The target is a bacterial winged helix-turn-helix transcriptional regulator.

Target sequence: MDVVRVYKCLCDVQRLRILNLLREGPLCVCHLMEILEADQVKMSKQLQYMKKLGMLEVERVAQWRIYRIATPTNPLVEENLRCLQDCGPEDLRFAEDLRKRKEVLARSDEGVVSACCASCSE

Starting nanobody, numbered sequentially along its chain: QVQLVESGGGLVQPGGSLRLSCAASGFRFSFYAMTWVRQAPGKGPEWIATILYFGQTYYADSTKGRFTISRDNAKNTLYLQMTSLKPEDTALYYCARNTGLYYESTDLDYRGPGTQVTVSS

The predicted pose of the binder on its target:
């Protein structure tokens, strides 16, 4: 992964919010859209960009697309994920995102997959 | 239903080693951070270590350098390798599913019954 391309990707608040949310666990596109209040087109572009850089992976579970931090994780991305953990609680946007993540996932005992609505399938 | 079952505890001499295992079922193990917590008699729970679903690890200062957390997502199993054990490590050790907000939390949504570790001459 090109170092400059990684930093260009990280230099965006929405992509940092996506990383912060996915550090806590995988999420489907519907959950990311709801938490970040983003439309499907914008969310898909951001996720595909981050996936093409090798930061994210996608898994298809039934009709849902589940995004997660790529494994193995690039060392530069890994260190920035540690930074997000340390800095995130002090930034109200990141703190609110994590609160919403907890609420969204609490709608189902089975977590990410069970909480996705059928209308979000592609 | 979520189930976590610990094993590998026992009696060991100071300076010894143990490897704890935690078998997970009833949820997608590979999606969750997992945590080891210990509780000595008459004490509150103490966070030991957390491993995120993608492998990044965090350790309490009291056990850093002596304990190693790891996971095998294919086997739905969490591990704690303990070395250089001390009498003060004597406790009930349990694994827990971490909901991800704080990696060093002892307020976790599901935990196992625990496995006893006793370090004594």
């Amino acid at each position: 992964m090109d170092v400059v391309r990684v930093y260009k990707c990280l230099c965006d608040v929405q992509r940092l919010r996506i990383l912060n949310l996915l550090r806590e666990g995988p999420l489907c596109v519907c959950h990311l859209m709801e938490i970040l209040e983003a439309d499907q087109v914008k969310m898909s572009k951001q996720l595909q960009y981050m996936k093409k850089l090798g930061m994210l992976e996608v898994e298809r579970v039934a009709q849902w697309r589940i995004y997660r931090i790529a494994t193995p994780t690039n060392p530069l991305v890994e260190e920035n994920l540690r930074c997000l953990q340390d800095c995130g609680p002090e930034d109200l946007r990141f703190a609110e995102d994590l609160r919403k993540r907890k609420e969204v996932l609490a709608r189902s005992d089975e977590g990410v997959v069970s909480a996705c609505c059928a209308s979000c399938s592609e | 239903q979520v189930q976590l079952v610990e094993s590998g505890g026992g009696l060991v001499q100071p300076g010894g080693s143990l490897r704890l295992s935690c078998a997970a079922s009833g949820f997608r193990f590979s999606f969750y951070a997992m945590t080891w917590v210990r509780q000595a008699p008459g004490k509150g729970p103490e966070w030991i270590a957390t491993i995120l679903y993608f492998g990044q690890t965090y350790y309490a200062d009291s056990t850093k350098g002596r304990f190693t957390i790891s996971r095998d997502n294919a086997k739905n199993t969490l591990y704690l390798q303990m070395t250089s054990l001390k009498p003060e490590d004597t406790a009930l050790y349990y694994c827990a599913r971490n909901t991800g907000l704080y990696y060093e939390s002892t307020d976790l949504d599901y935990r196992g019954p625990g496995t006893q570790v006793t370090v004594s001459s």

Every structure and binding effect described here is computed rather than measured.

## Variant 1: A33->N/Q56->S/T57->A

Binder A33 has no steady target contact. Q56 hydrogen-bonds to the backbone of target E78 and rests against target R82, which also hydrogen-bonds to the binder's T57 backbone.

Predicted binding is much stronger, and this variant becomes the running best. N33 hydrogen-bonds to the backbone of target R23, S56 bonds to and lies against target E78, and A57 only grazes R82, which binder Y58 now meets. The new backbone bond may help, but this variant alone cannot separate the three mutations.

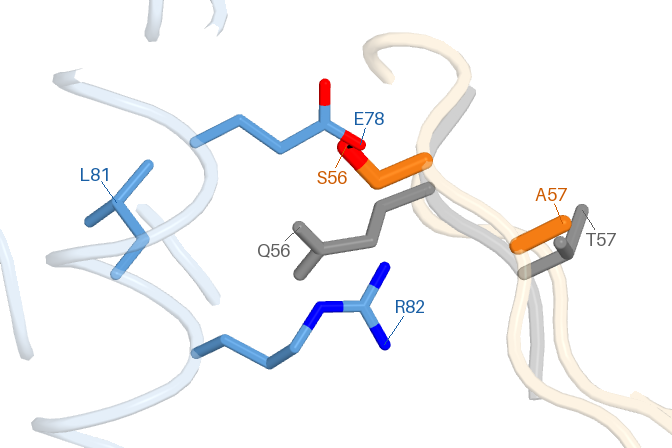
Q56->S/T57->A, with old side chains in gray, new ones in orange, and target E78, L81 and R82 in blue. Dashes in these pictures mark polar contacts in a single prediction; only those that persist from model to model count as bonds in the text.

## Variant 2: G100->K

G100, in the binder's CDR3 loop, just brushes target E24. With lysine here, the design underperforms the running best in silico.

Despite its opposite charge, K100 hardly engages E24. Binder Y103 gains hydrogen bonds to target R23 and E24, but N33 loses its backbone bond, suggesting that the added side chain unsettles its neighbors.

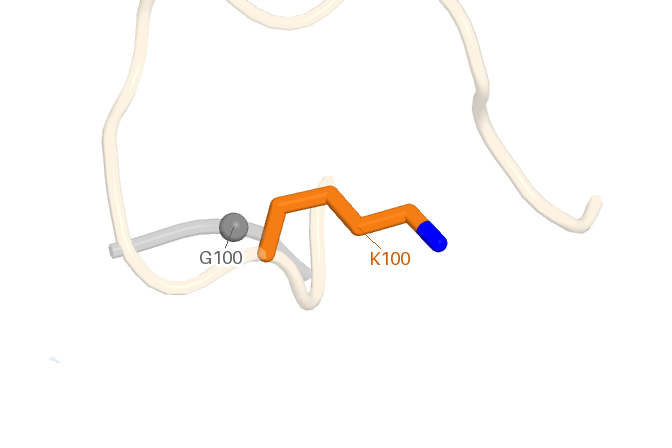
G100->K, with no target residue close enough to be drawn.

## Variant 3: Y53->F

Binder Y53, in CDR2, nestles among target L22, E24, G25, P26, R68 and I69, hydrogen-bonding to the backbones of L22 and I69. Phenylalanine removes only its hydroxyl.

Predicted binding is far weaker, and the complex cannot be modelled reliably. The hydroxyl probably fixes the ring in place against the target backbone.

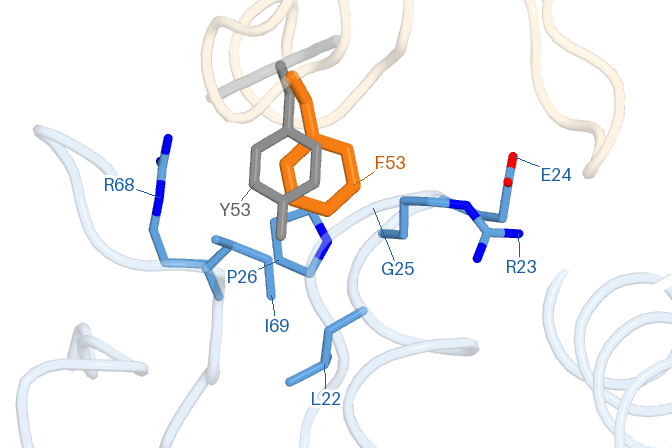
Y53->F laid onto the earlier design's pose, among target L22, R23, E24, G25, P26, R68 and I69.

## Variant 4: N33->A

This mutation returns binder position 33, in CDR1, to alanine, removing the amide that bonds to the backbone of target R23.

The variant underperforms by a wide margin in silico. A33 makes no lasting contact, and a new hydrogen bond from binder S56 to target R82 does not compensate. With S56 and A57 still present, this isolates N33 as an important contributor.

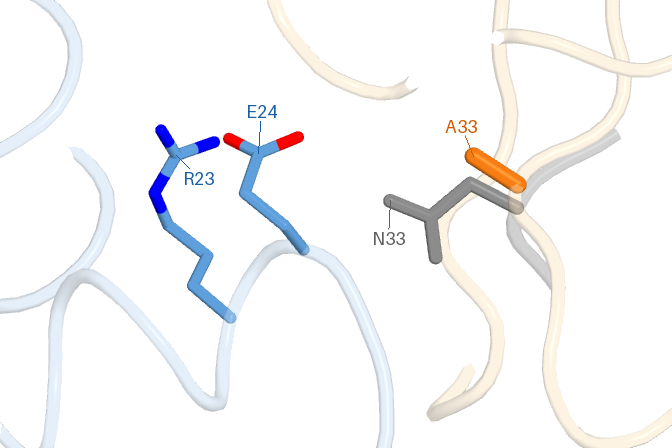
N33->A beside target R23 and E24.

## Variant 5: Y32->R/F54->D/Y103->L

Binder Y32 skims target E110, G111 and V112. F54 sits against target R23, I69, T73 and L81, and Y103 against target Q85.

Predicted binding is much weaker, with no dependable placement of the nanobody. Putting a carboxylate on the partly hydrophobic patch under F54 is a plausible cause, though either other mutation could contribute.

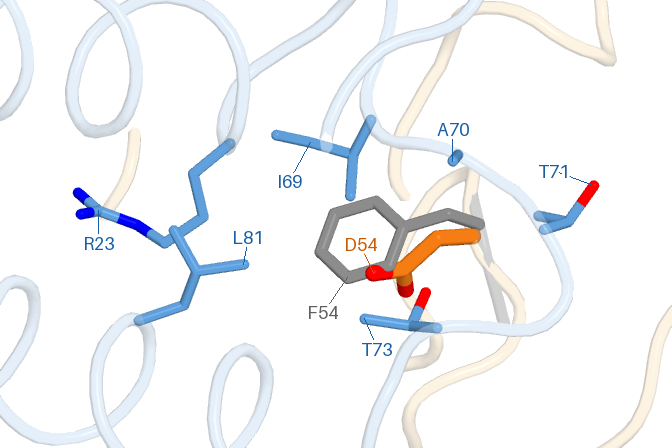
F54->D laid onto the earlier design's pose, near target R23, I69, T73 and L81.

## Variant 6: Y53->W

Tryptophan replaces the binder tyrosine that bonds to the backbones of target L22 and I69. In silico, it greatly underperforms the running best.

The binding geometry becomes uncertain. Tryptophan is still aromatic, but it lacks the hydroxyl, and its larger ring system may not fit the site.

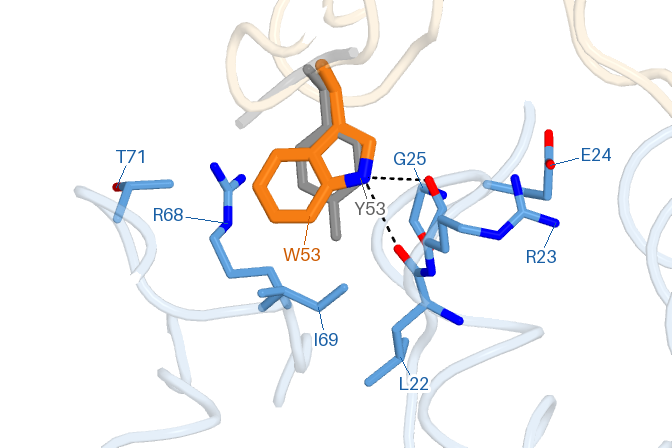
Y53->W with target L22, R23, E24, G25, R68, I69 and T71.

## Variant 7: E104->K

Binder E104, in CDR3, has no consistent target contact, and lysine reverses its charge. Predicted binding is stronger, so K104 joins the running best.

K104 makes no steady contact either. Elsewhere, binder N33 now touches and hydrogen-bonds to target E24, and binder Y58 bonds to target Q85. The effect seems indirect, perhaps through loop shape or reduced repulsion from acidic target residues.

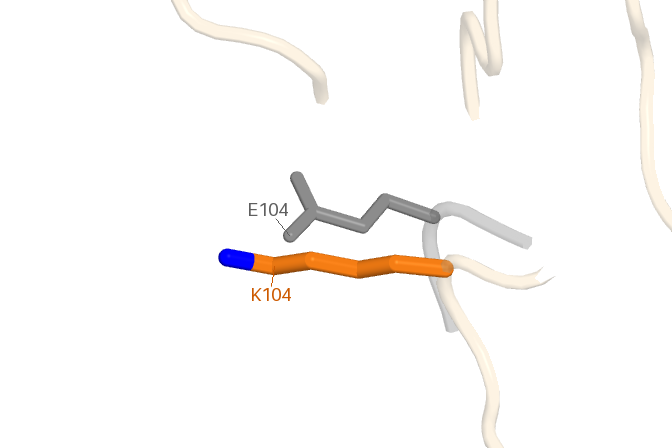
E104->K, with no target residue near enough to show.

## Variant 8: F54->N

A small polar amide replaces the binder's CDR2 ring that covers target R23, I69, T73 and L81. The result is far weaker predicted binding.

N54 hydrogen-bonds to target T73 but gives up the ring's packing. That bond is apparently a poor exchange for burying the nonpolar side chains of I69 and L81.

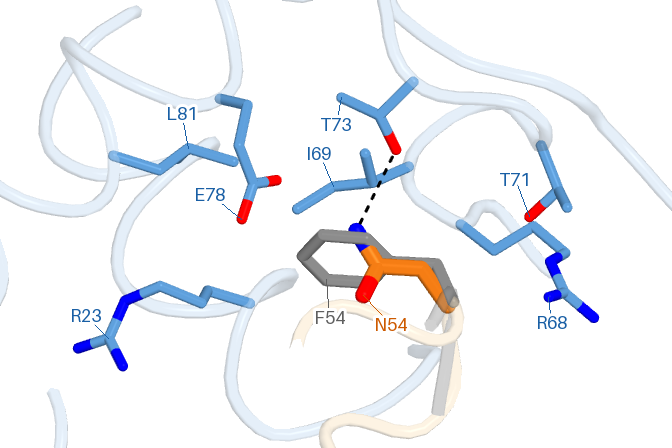
F54->N with target residues including R23, I69, T73 and L81.

## Variant 9: L52->Q/F54->N/Y58->T

All three mutations fall in CDR2. L52 lightly touches target R23, F54 covers the patch around target I69 and L81, and Y58 lies against target R82 and Q85, hydrogen-bonding to the latter.

This combination underperforms heavily in silico and yields no trustworthy pose. F54->N was costly by itself and may be explanation enough, leaving the other two effects unknown.

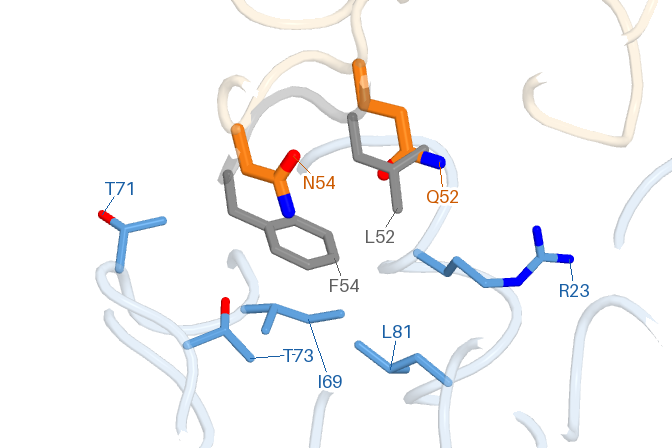
L52->Q/F54->N near target R23, I69, T71, T73 and L81.

## Variant 10: T99->D

Binder T99, in CDR3, makes only glancing contact with target K102. The aspartate variant outperforms the running best in silico and takes its place.

D99 also just grazes K102, and binder Y58 loses its hydrogen bond to target Q85, so the contacts do not explain the gain. Attraction between aspartate and lysine might, since opposite charges interact even without a close salt bridge.

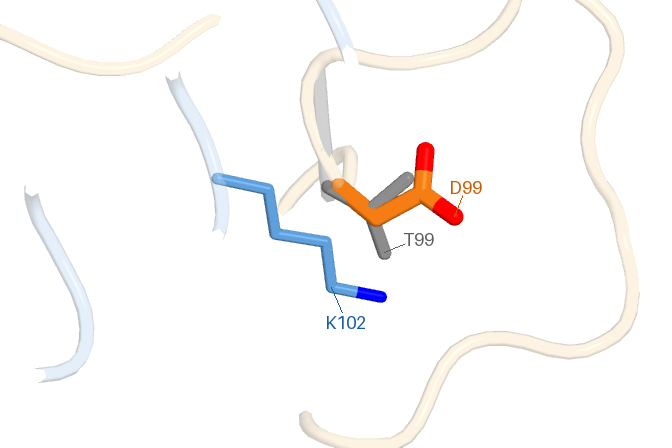
T99->D beside target K102.

## Variant 11: G100->Y

Tyrosine replaces binder G100, which now skims target E24 and L98. Predicted binding is weaker.

Y100 scarcely reaches E24. The binder's A57 backbone gains a bond to target R82, but Y58 slips off target Q85 and L101 off target K102. As with lysine, the loop may need glycine's small size or flexibility.

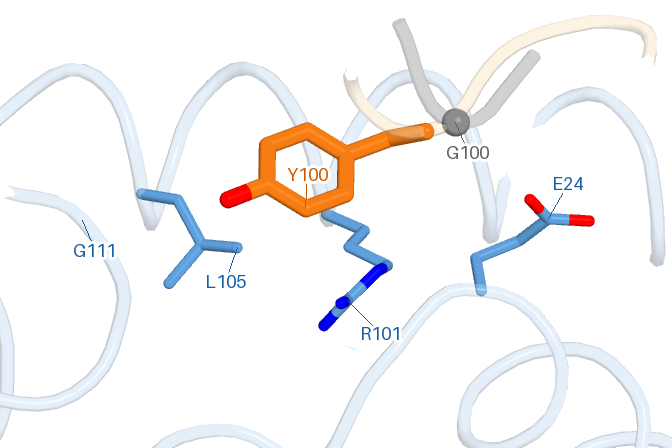
G100->Y with target E24, R101, L105 and G111.

## Variant 12: Y53->F

This mutation returns in a binder that now carries K104 and D99. Y53 still hydrogen-bonds to the backbones of target L22 and I69.

The variant underperforms in silico, though less severely than before. F53 occupies the site, against target R23 through P26, R68 and I69, but makes neither backbone bond. That points to the hydroxyl adding something that ring packing cannot supply.

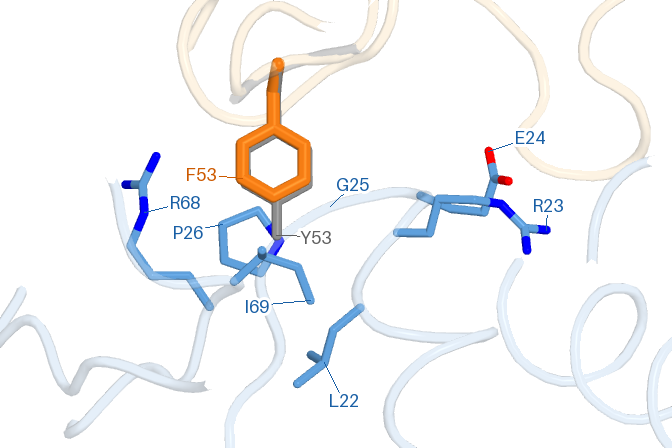
Y53->F among target L22, R23, E24, G25, P26, R68 and I69.

## Variant 13: D99->Q

Neutral glutamine replaces binder D99, at the edge of contact with target K102. Predicted binding comes out weaker, and aspartate stays.

Q99 brushes K102 much as D99 does, while binder Y102 gains contact with target P89. Since aspartate beats both threonine and glutamine, its negative charge is the likely advantage.

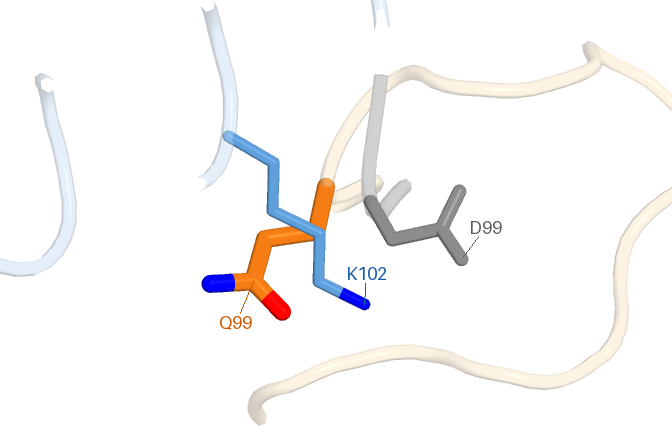
D99->Q beside target K102.

## Variant 14: L52->T

Binder L52 now leans on target R23, and threonine offers a shorter, more polar side chain. Predicted binding is about the same, so the running best keeps leucine.

T52 only grazes R23, binder F54 loses touch with target T73, and the A57 backbone gains a bond to target R82. These small shifts may offset one another.

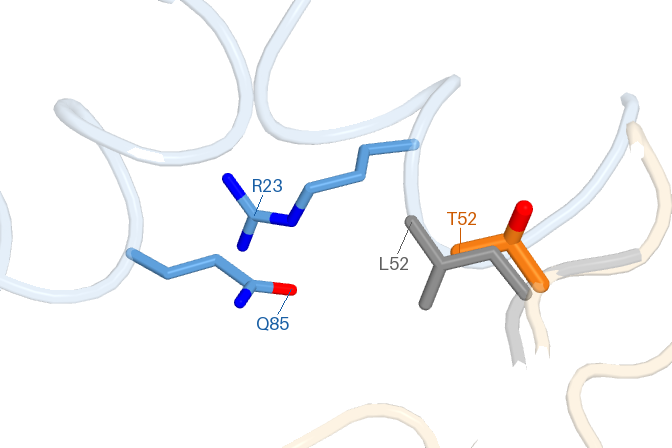
L52->T near target R23 and Q85.

## Variant 15: Y32->Q/Y53->R/L101->Y

Binder Y32 brushes target G111, Y53 bonds to the target backbone at L22 and I69, and L101 rests on target L98 and K102.

In silico the variant underperforms sharply, and its position on the target is unresolved. Losing Y53 is the leading suspect, given the single mutations there, but none of these three is tested alone.

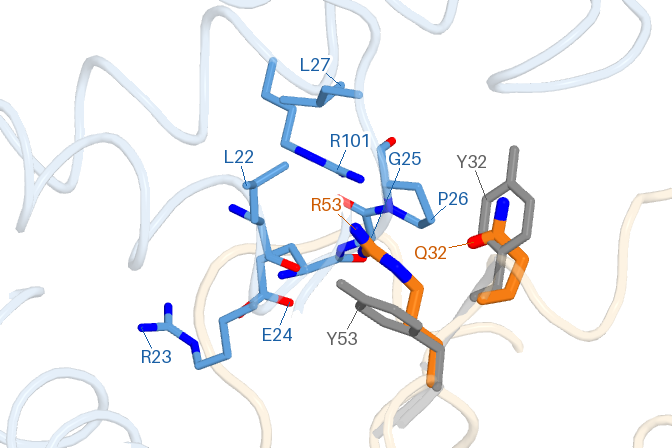
Y32->Q/Y53->R laid onto the earlier design's pose, with target L22 through L27 and R101.

## Variant 16: F31->Y/Y53->F/Y58->K

Binder F31, in CDR1, covers a hydrophobic cluster of target P26, I66, V112 and V113. Y53 holds its backbone bonds, and Y58 lies along target R82 and Q85.

Much weaker predicted binding follows, with no reliable structure to inspect. The missing Y53 hydroxyl probably contributes. Added polarity at position 31, or a lysine near positively charged R82, could deepen the loss.

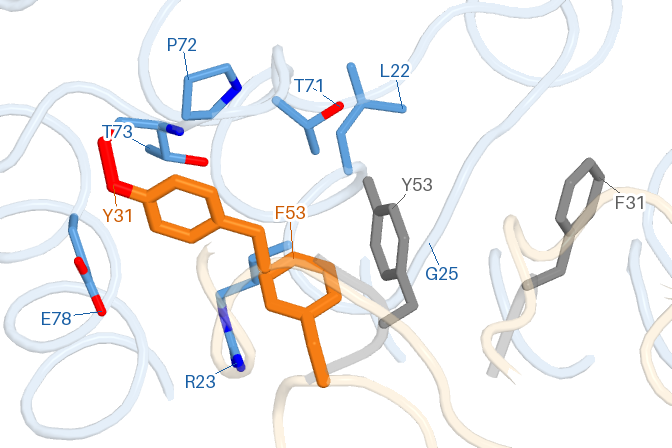
F31->Y/Y53->F with target L22, R23, G25, T71, P72, T73 and E78.

## Variant 17: R28->T

Binder R28, in CDR1, forms a salt bridge with target E59 in the starting design, but only skims E59 and V113 in the running best.

Predicted binding is essentially unchanged, and arginine stays. T28 has no steady contact, which suggests this position contributes little to the current interface.

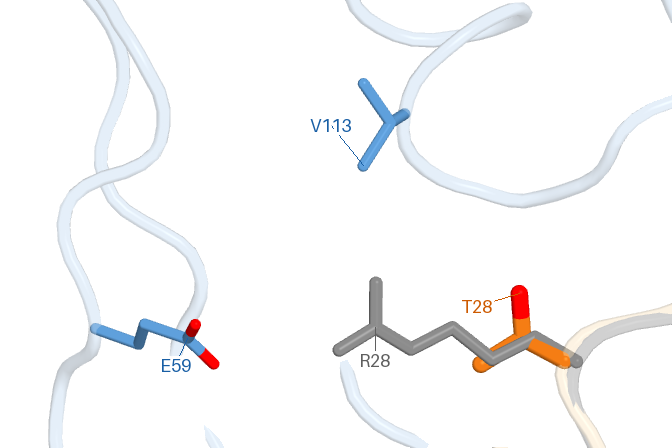
R28->T near target E59 and V113.

## What this target wants

The best design overall is variant 10, carrying A33->N/Q56->S/T57->A/T99->D/E104->K. Its interface is modelled with confidence, and its predicted binding is far stronger than the starting nanobody's.

Final sequence: QVQLVESGGGLVQPGGSLRLSCAASGFRFSFYNMTWVRQAPGKGPEWIATILYFGSAYYADSTKGRFTISRDNAKNTLYLQMTSLKPEDTALYYCARNDGLYYKSTDLDYRGPGTQVTVSS

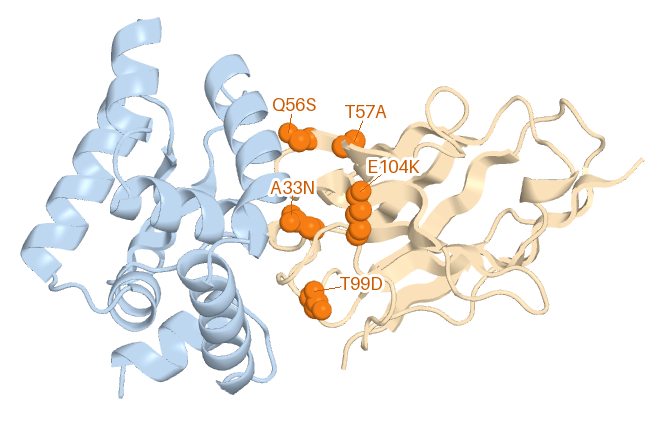
The final complex, with the target in pale blue, the binder in pale orange, and side chains that differ from the start as orange spheres.

The predictions favor a binder that hydrogen-bonds to the target's backbone: tyrosine at 53 for target L22 and I69, and asparagine at 33 for target R23. Beside these, they favor phenylalanine at 54 to cover target I69 and L81.

Around that core, the best design places F31 on the hydrophobic cluster, S56 at target E78, Y58 along target R82 and Q85, L101 on target L98 and K102, and Y103 at target Q85 and D86, though none is tested singly. In CDR3, the predictions prefer aspartate at 99, glycine at 100 and lysine at 104, even with little direct contact. Binder positions 28 and 52 each tolerate threonine.

The computed results argue against replacing binder Y53, even with another aromatic, shrinking N33 to alanine, putting a small polar residue at 54, or adding bulk at 100.